The target is the Arf-GAP domain of bovine Arf-GAP domain and FG repeat-containing protein 1. The site combines short strands, an adjoining loop and parts of nearby helices, and the binder is a 64-residue, three-helix minibinder.

Target sequence: EKHLKMLRDMTGLPHNRKCFDCDQRGPTYVNMTVGSFVCTSCSGSLRGLNPPHRVKSISMTTFTQQEIEFLQKHGNEVCKQIWLGLFDDRSSAIPDFRDPQKVKEFLQEKYEKKRWYVPPEQAKV

Starting binder: GMNVYEVEDLVIERLGSDEEALLQFLEYLRENGIGEFDSNNMSPEDERIFIKAALEFLRKYDEQ

A model of the two together, with the target as the first chain:
């Protein structure tokens, strides 16, 4: 379908080739709440946040034109500047993504506590 | 049993690298009354249809 082709093209962009939350290659879902591309495991973790993030499978879900446009305007590069805008990998610990509790805590720091958040108007996006 | 999200994940894991099988599954869903899939926006009846169809499709797929 036309939208599936657009999504596949987006996953070909360098930043979108890996999961926004854990860097695993080959994202299979999108996070519609923020506009990022994520792996299957992180999509499940995102559903567990409070409030839950809305995730959609890239290959199975029917998308609206508005949803496609939202993803085109965001993607992992834009999301990095917003949600990891203050992140410094030398001063912040990256969790072992094989540990579900550590993953949940990391995602809560990122999205619920907005620890590294930069508002879009300041993020130069 | 498994909920709609767990079954969606399973289909993605089993069929995600097999585009032909995934397209056959999506056509199978359409034949069973689900023309547009969105796990976030399904009636309880559509959830039951999806879960049953997916698990049956995957069982046969694994037997090949």
């Amino acid at each position: 379908e036309k939208h599936l082709k657009m999504l596949r093209d987006m996953t070909g962009l360098p930043h979108n080739r890996k999961c926004f939350d854990c860097d695993q290659r080959g994202p299979t879902y999108v996070n519609m709440t923020v506009g990022s591309f994520v792996c299957t495991s992180c999509s499940g973790s995102l559903r567990g946040l409070n409030p839950p993030h809305r995730v959609k499978s890239i290959s199975m879900t029917t998308f609206t034109q508005q949803e496609i446009e939202f993803l085109q305007k965001h993607g992992n590069e834009v999301c990095k500047q917003i949600w990891l805008g203050l992140f410094d990998d030398r001063s912040s610990a990256i969790p072992d993504f094989r540990d579900p509790q550590k993953v949940k805590e990391f995602l809560q720091e990122k999205y619920e506590k907005k620890r590294w958040y930069v508002p879009p108007e300041q993020a130069k996006v | 049993g498994m909920n709609v999200y767990e079954v969606e994940d399973l289909v993605i894991e089993r069929l995600g690298s097999d585009e032909e099988a995934l397209l056959q599954f999506l056509e199978y869903l359409r034949e069973n009354g689900i023309g547009e899939f969105d796990s976030n926006n399904m009636s309880p009846e559509d959830e039951r249809i999806f879960i049953k169809a997916a698990l049956e499709f995957l069982r046969k797929y694994d037997e090949q």

Every outcome here is computed from a predicted structure, and nothing is measured.

At the start, the binder's first helix lies against target Thr28, Tyr29 and Thr40, and binder Glu8 forms a salt bridge with target Arg47 and a hydrogen bond with target Ser57. Binder Val11, Ile12, Phe25, Leu26, Phe37 and Phe50 surround target Met60, while a binder loop runs past target Lys56, Thr61 and Thr62. Each round modifies the running best, initially this design.

Round 1 changes binder Leu26 to Ile, Phe37 to Thr and Asp38 to Ser. Leu26, in the second helix, and Phe37, in the loop, touch target Met60. Phe37 also hydrogen-bonds through its backbone to target Thr62, and Asp38 pairs with target Lys56. Predicted affinity decreases sharply, and the binder cannot be placed reliably. Losing both an aromatic ring and a salt bridge may be responsible, but the effects cannot be separated.

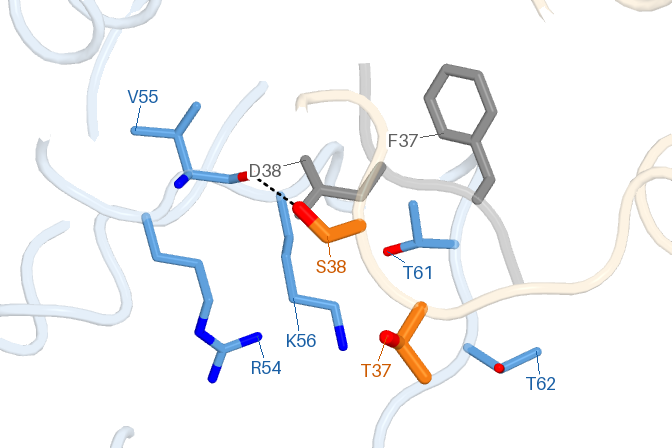
Binder Phe37 to Thr and Asp38 to Ser, with old side chains in gray, new ones in orange, and target residues including Lys56, Thr61 and Thr62 in blue. Throughout, dashed lines are the polar contacts of just the one model drawn; the text goes by what most predictions agree on, which may be fewer bonds.

Round 2 tries binder Tyr5 to Phe and Glu19 to Tyr. Tyr5, in the first helix, rests against target Arg47, and Glu19, in the second, forms a salt bridge with target Arg8. The pair is predicted to weaken binding slightly. Phe5 keeps its partner, and Tyr19 lies against target Leu4 and Arg8. Binder Ser39 and Asn40 gain hydrogen bonds to target Arg47, while binder Phe50 leaves target Met60, a mixture that offers no clear cause.

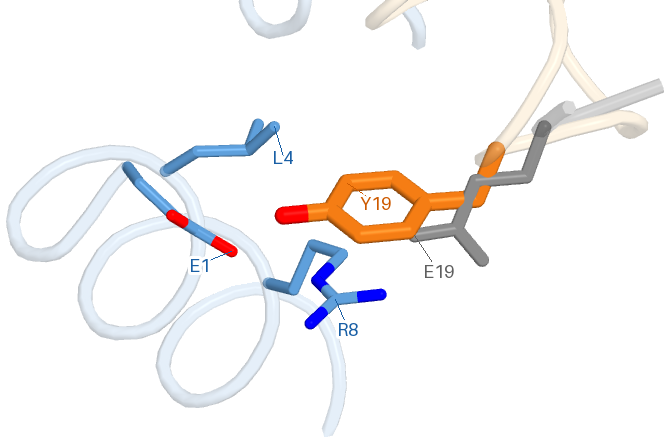
Binder Glu19 to Tyr, with target Glu1, Leu4 and Arg8.

Round 3 combines binder Glu19 to Tyr, Leu26 to Lys and Phe37 to Ala, altering the partner of target Arg8 and two neighbors of target Met60. Predicted affinity decreases greatly, with no dependable pose. Alanine probably leaves a gap beside the methionine, although the other substitutions could contribute.

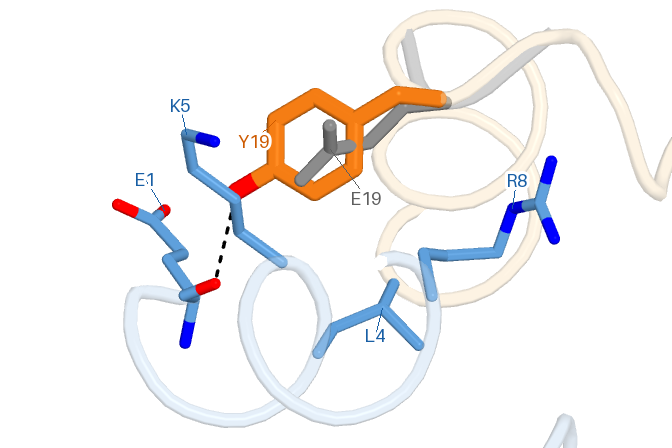
Binder Glu19 to Tyr, with target Glu1, Leu4, Lys5 and Arg8.

Round 4 makes binder Tyr5 to Glu, Ile12 to Tyr and Phe37 to Trp. Tyr5 and Phe37 meet target Arg47 and Met60 respectively, and Ile12, in the first helix, sits among target Thr28, Ser57 and Met60. The set is predicted to weaken binding severely, and no convincing complex emerges. Two enlarged side chains may overcrowd the region around the methionine.

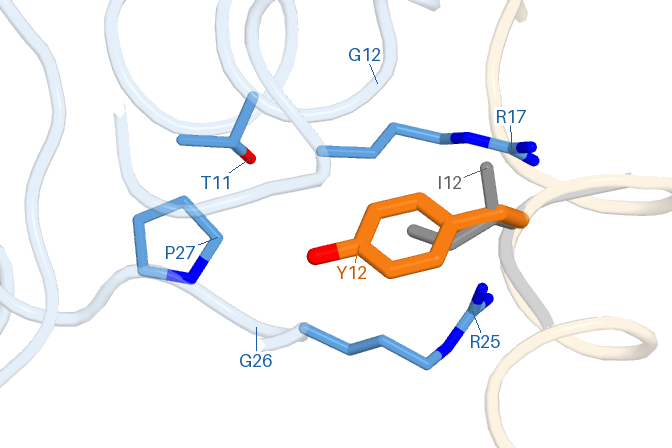
Binder Ile12 to Tyr, with target residues including Arg17, Arg25 and Pro27.

Round 5 tests binder Glu19 to Tyr alone, replacing the acid paired with target Arg8. Predicted affinity is essentially unchanged. The ring contacts target Leu4 and Arg8, plausibly making up for the salt bridge. Elsewhere, binder Ile12 loses touch with target Met60, and binder Phe37 loses a hydrogen bond to target Thr62. The substitution is not kept.

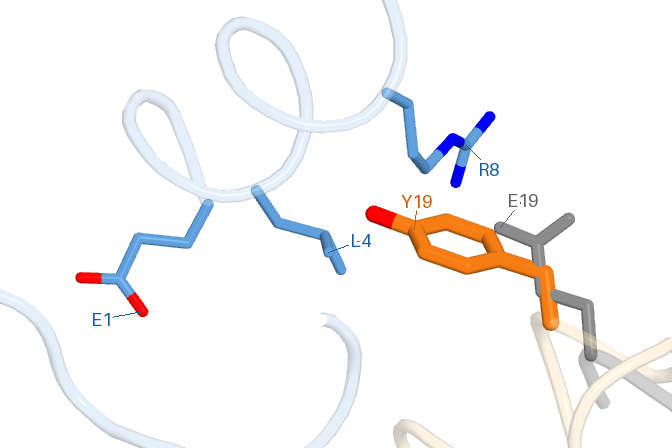
Binder Glu19 to Tyr beside target Glu1, Leu4 and Arg8.

Round 6 introduces binder Tyr5 to Trp, next to target Arg47, and Glu36 to Asn, in the loop against target Thr62. Predicted binding stays about level, so neither is adopted. Both new residues keep the old partners, suggesting some tolerance at these positions, though binder Ile12 slips off target Ser57 and binder Phe50 off target Met60.

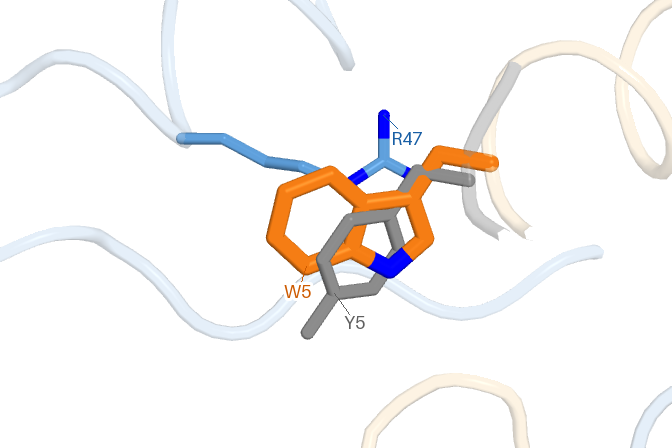
Binder Tyr5 to Trp, with target Arg47.

Round 7 changes binder Glu36 to Lys and Phe37 to Tyr, where the loop meets target Thr62 and Met60. There is a large decrease in predicted affinity. The local contacts survive, but binder Glu8 loses its salt bridge to target Arg47 and its hydrogen bond to target Ser57, bonding to target Tyr29 instead. Binder Asp38 also approaches the like charge of target Glu67. The added hydroxyl or the reversed charge may shift how the whole binder sits.

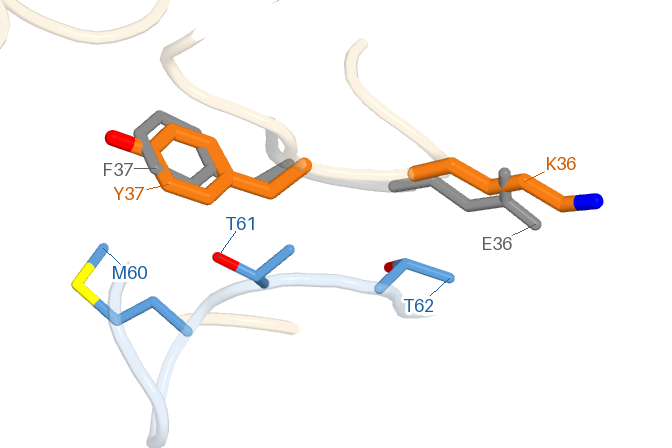
Binder Glu36 to Lys and Phe37 to Tyr, with target Met60, Thr61 and Thr62.

Round 8 brings binder Tyr5 to Phe, Ile12 to Val and Phe37 to Ala. The first position touches target Arg47, and the other two share target Met60. Together they are predicted to weaken binding greatly, leaving the pose uncertain. Ala37 is the feature shared with round 3, which points toward the missing ring.

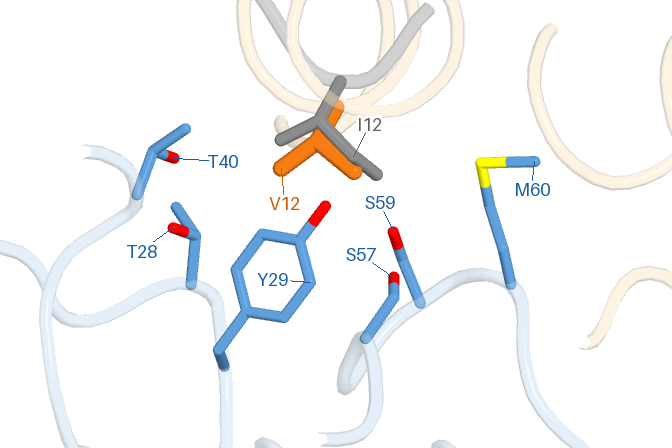
Binder Ile12 to Val, with target residues including Thr28, Tyr29 and Met60.

Round 9 makes binder Glu13 to Tyr, Phe37 to Ser and Asp38 to Thr. Glu13 only grazes target Thr40, whereas the loop pair engages target Lys56 and Met60 through Thr62. Predicted affinity decreases steeply, and the model settles on no trustworthy arrangement. As in round 1, small polar residues probably cannot stand in for the loop's ring and charge together.

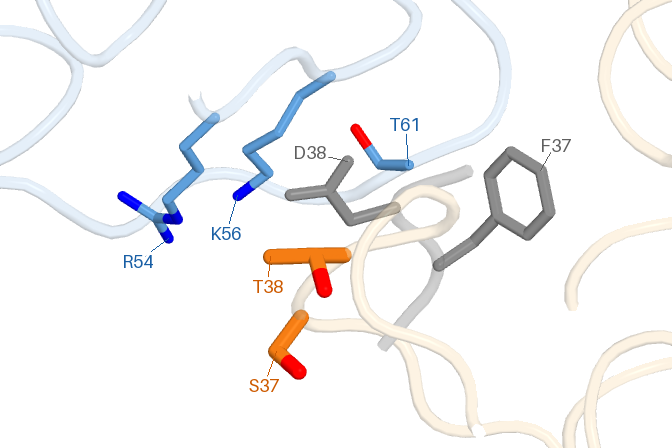
Binder Phe37 to Ser and Asp38 to Thr, with target Arg54, Lys56 and Thr61.

Round 10 tries binder Asp9 to Met and Asp38 to Asn. Asp9 hydrogen-bonds to target Tyr29 and touches target Thr40, while Asp38 pairs with target Lys56. Predicted affinity hardly moves, and the starting design remains the running best. Met9 lies against target Thr40 and Gly44, and Asn38 keeps contact with target Thr61. The Tyr29 bond, the salt bridge and the backbone pairing with target Thr62 disappear, perhaps offset by new hydrogen bonds from binder Glu13 and Ser39 to target Thr40 and Arg47.

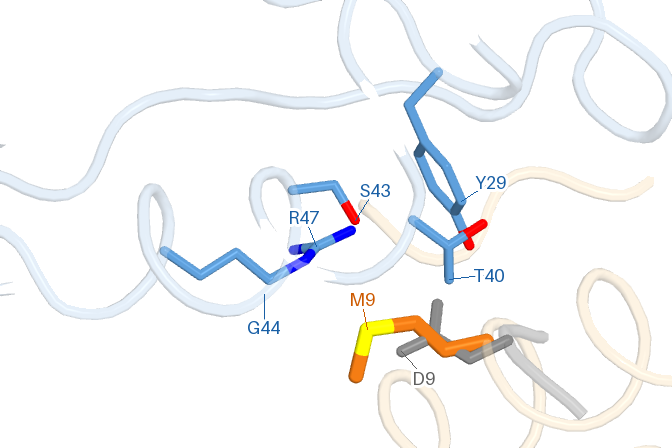
Binder Asp9 to Met, with target residues including Tyr29, Thr40 and Gly44.

Round 11 pairs binder Ile12 to Val with Phe37 to Tyr, both at positions touching target Met60. This is predicted to weaken binding. Val12 reaches only target Thr28 and Tyr29, and Tyr37 preserves the loop's contacts. Binder Glu8 again trades its hydrogen bond to target Ser57 for one to target Tyr29, hinting that Tyr37 causes the shift seen here and in round 7.

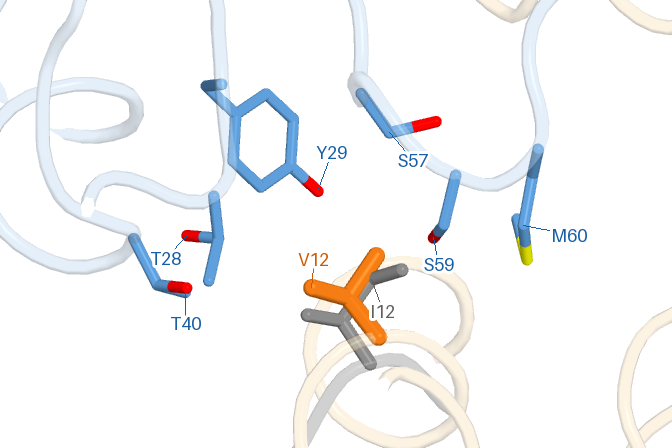
Binder Ile12 to Val, with target residues including Thr28, Tyr29, Ser57 and Met60.

Round 12 changes binder Glu19 to Tyr, Leu22 to Phe and Leu26 to Lys, second-helix positions facing target Arg8, Ser59 and Met60 respectively. Predicted affinity increases, and all three enter the running best. Tyr19 rests on target Arg8, Phe22 spans target Ser59 and Met60, and binder Glu13 gains a hydrogen bond to target Thr40. Lys26 still touches the methionine and adds a hydrogen bond to the backbone of target Ser59, a double role suited to a hydrocarbon stem with an amine tip. Since Tyr19 alone was neutral, the gain probably involves Phe22, Lys26 or both.

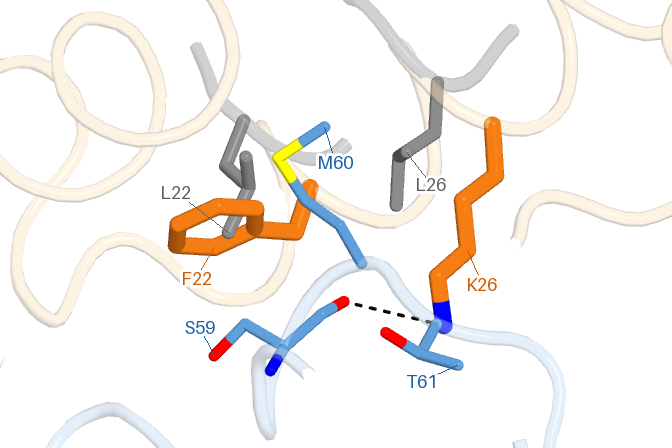
Binder Leu22 to Phe and Leu26 to Lys, with target Ser59, Met60 and Thr61.

Round 13 makes binder Gly16 to Lys, in a loop with no lasting contact with the target. It is predicted to strengthen binding slightly and is carried forward. Lys16 finds no stable partner either. Binder Glu13 settles against target Thr40 and binder Glu8 loses a contact with target Met60, but neither clearly explains the gain.

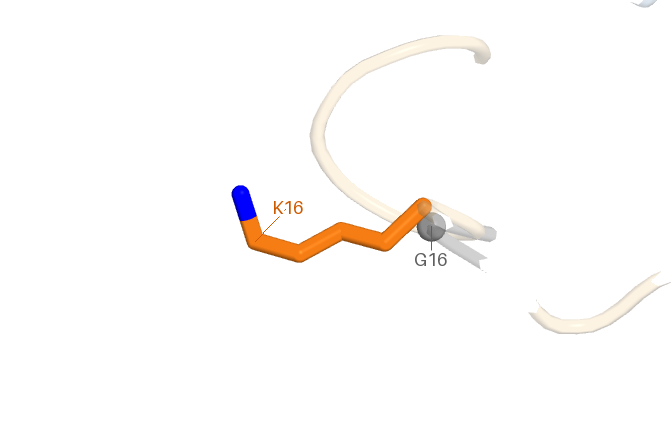
Binder Gly16 to Lys, with no target residue near enough to draw.

Round 14 tests binder Glu36 to Asp, beside target Thr62. Predicted affinity holds steady, and Glu36 stays. The shorter acid reaches the same threonine, so length seems to matter little here, although binder Asn40 loses contact with target Arg54.

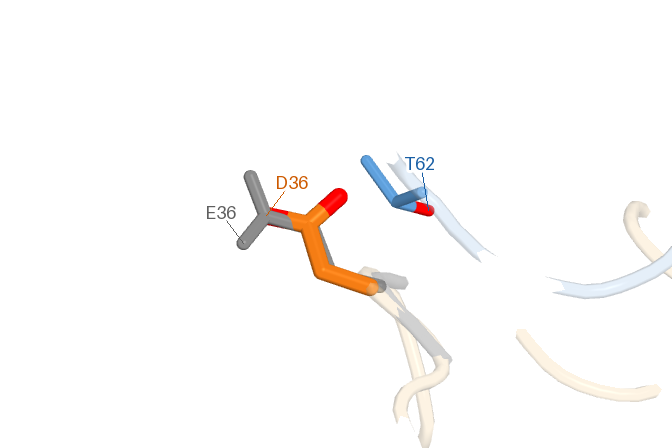
Binder Glu36 to Asp, with target Thr62.

Round 15 combines binder Tyr5 to Phe and Ile12 to Val. Tyr5 lies against target Arg47, and Ile12 now touches target Thr28, Tyr29, Ser57 and Met60. A slight increase in predicted affinity puts both into the running best. Phe5 stays on the arginine, and Val12 keeps only target Thr28 and Tyr29, so the contacts do not account for the gain. Both substitutions appeared in poorer designs earlier, which suggests that the accompanying residues matter.

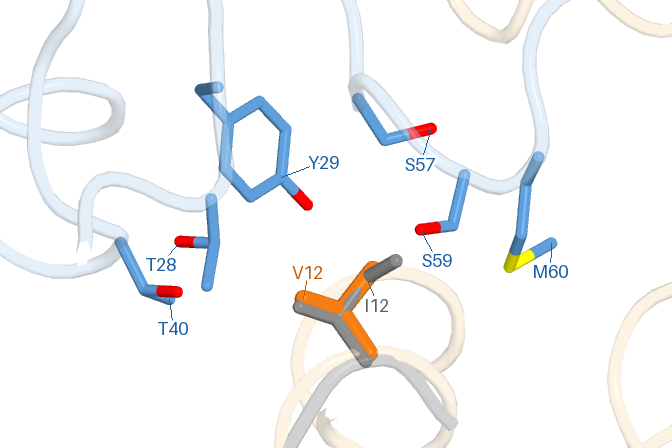
Binder Ile12 to Val, with target residues including Thr28, Tyr29 and Ser57.

Round 16 changes binder Val12 to Phe, where it meets target Thr28 and Tyr29. This single substitution is predicted to weaken binding drastically and is dropped. No reliable pose remains. The space seems to admit valine or isoleucine but not an aromatic ring, consistent with Tyr12 in round 4.

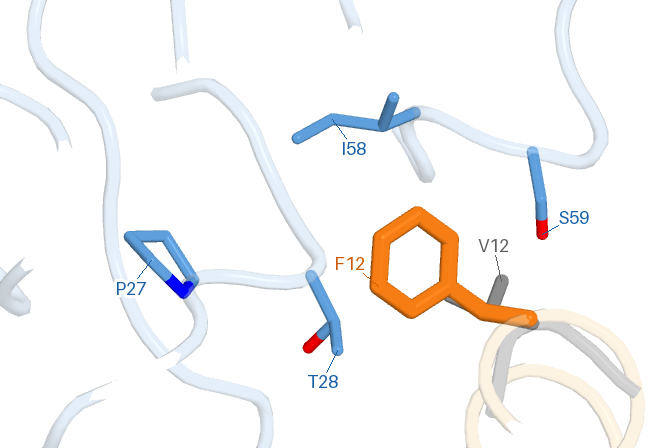
Binder Val12 to Phe, with target Pro27, Thr28, Ile58 and Ser59.

Round 17 tries binder Phe5 to Glu and Lys26 to His. Phe5 touches target Arg47, while Lys26 bonds to the backbone of target Ser59 and lies along target Met60. Predicted affinity is about the same, and the running best stands. Glu5 contacts the arginine without forming a salt bridge, and binder Asp38 regains contact with target Thr61. His26 reproduces both lysine contacts, probably because it too offers a hydrogen-bond donor and a packing surface.

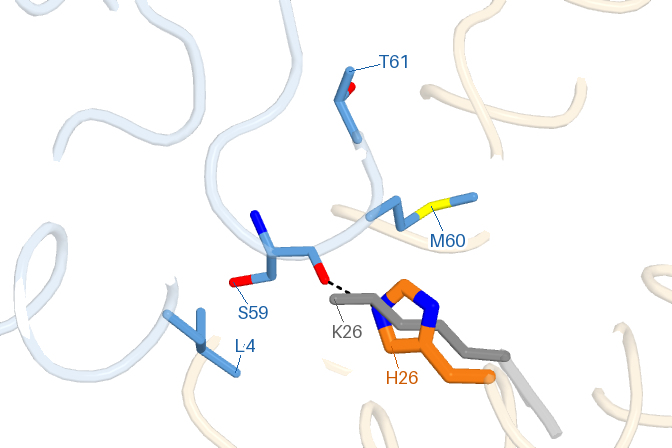
Binder Lys26 to His, with target Leu4, Ser59, Met60 and Thr61.

The best design overall comes from round 15 and carries Tyr5 to Phe, Ile12 to Val, Gly16 to Lys, Glu19 to Tyr, Leu22 to Phe and Leu26 to Lys. It is predicted to bind far more strongly than the start, and its interface is modelled with confidence.

Final binder: GMNVFEVEDLVVERLKSDYEAFLQFKEYLRENGIGEFDSNNMSPEDERIFIKAALEFLRKYDEQ

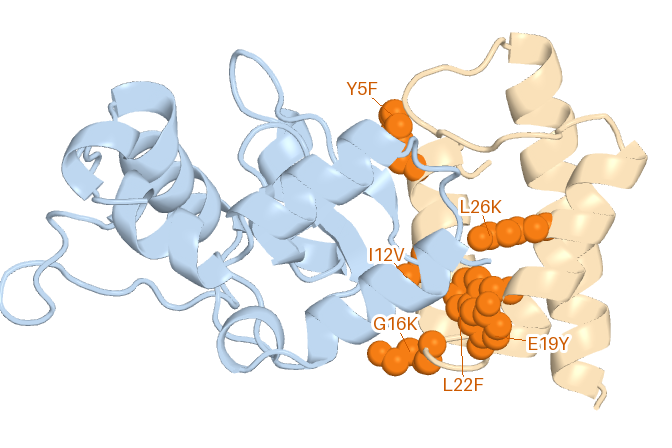
The whole final complex, with the target in pale blue, the binder in pale orange and side chains that differ from the start as orange spheres.

The predictions favor a binder that encloses target Met60 in nonpolar side chains, here Val11, Phe22, Phe25, Phe37 and Phe50. Binder position 37, whose backbone also pairs with target Thr62, is best left as phenylalanine: every design replacing it loses predicted affinity, although it is never changed alone. The clearest gain comes with aromatic rings at binder positions 19 and 22, together with a residue at 26 that can both pack and donate a hydrogen bond to the backbone of target Ser59, as lysine or histidine does.

Against target Thr28 and Tyr29, the predictions favor a compact, branched side chain at binder position 12, with binder Glu8 nearby to link target Arg47 and Ser57. In the final model, binder Asp9, Glu13, Asp38, Ser39 and Asn40 add polar contacts with target Tyr29, Thr40, Arg47, Arg54 and Lys56. Binder position 5 accepts varied side chains, and position 36 accepts Glu, Asp or Asn. The choices to avoid are an aromatic ring at 12, replacement of Phe37 and, less certainly, a positive charge at 36.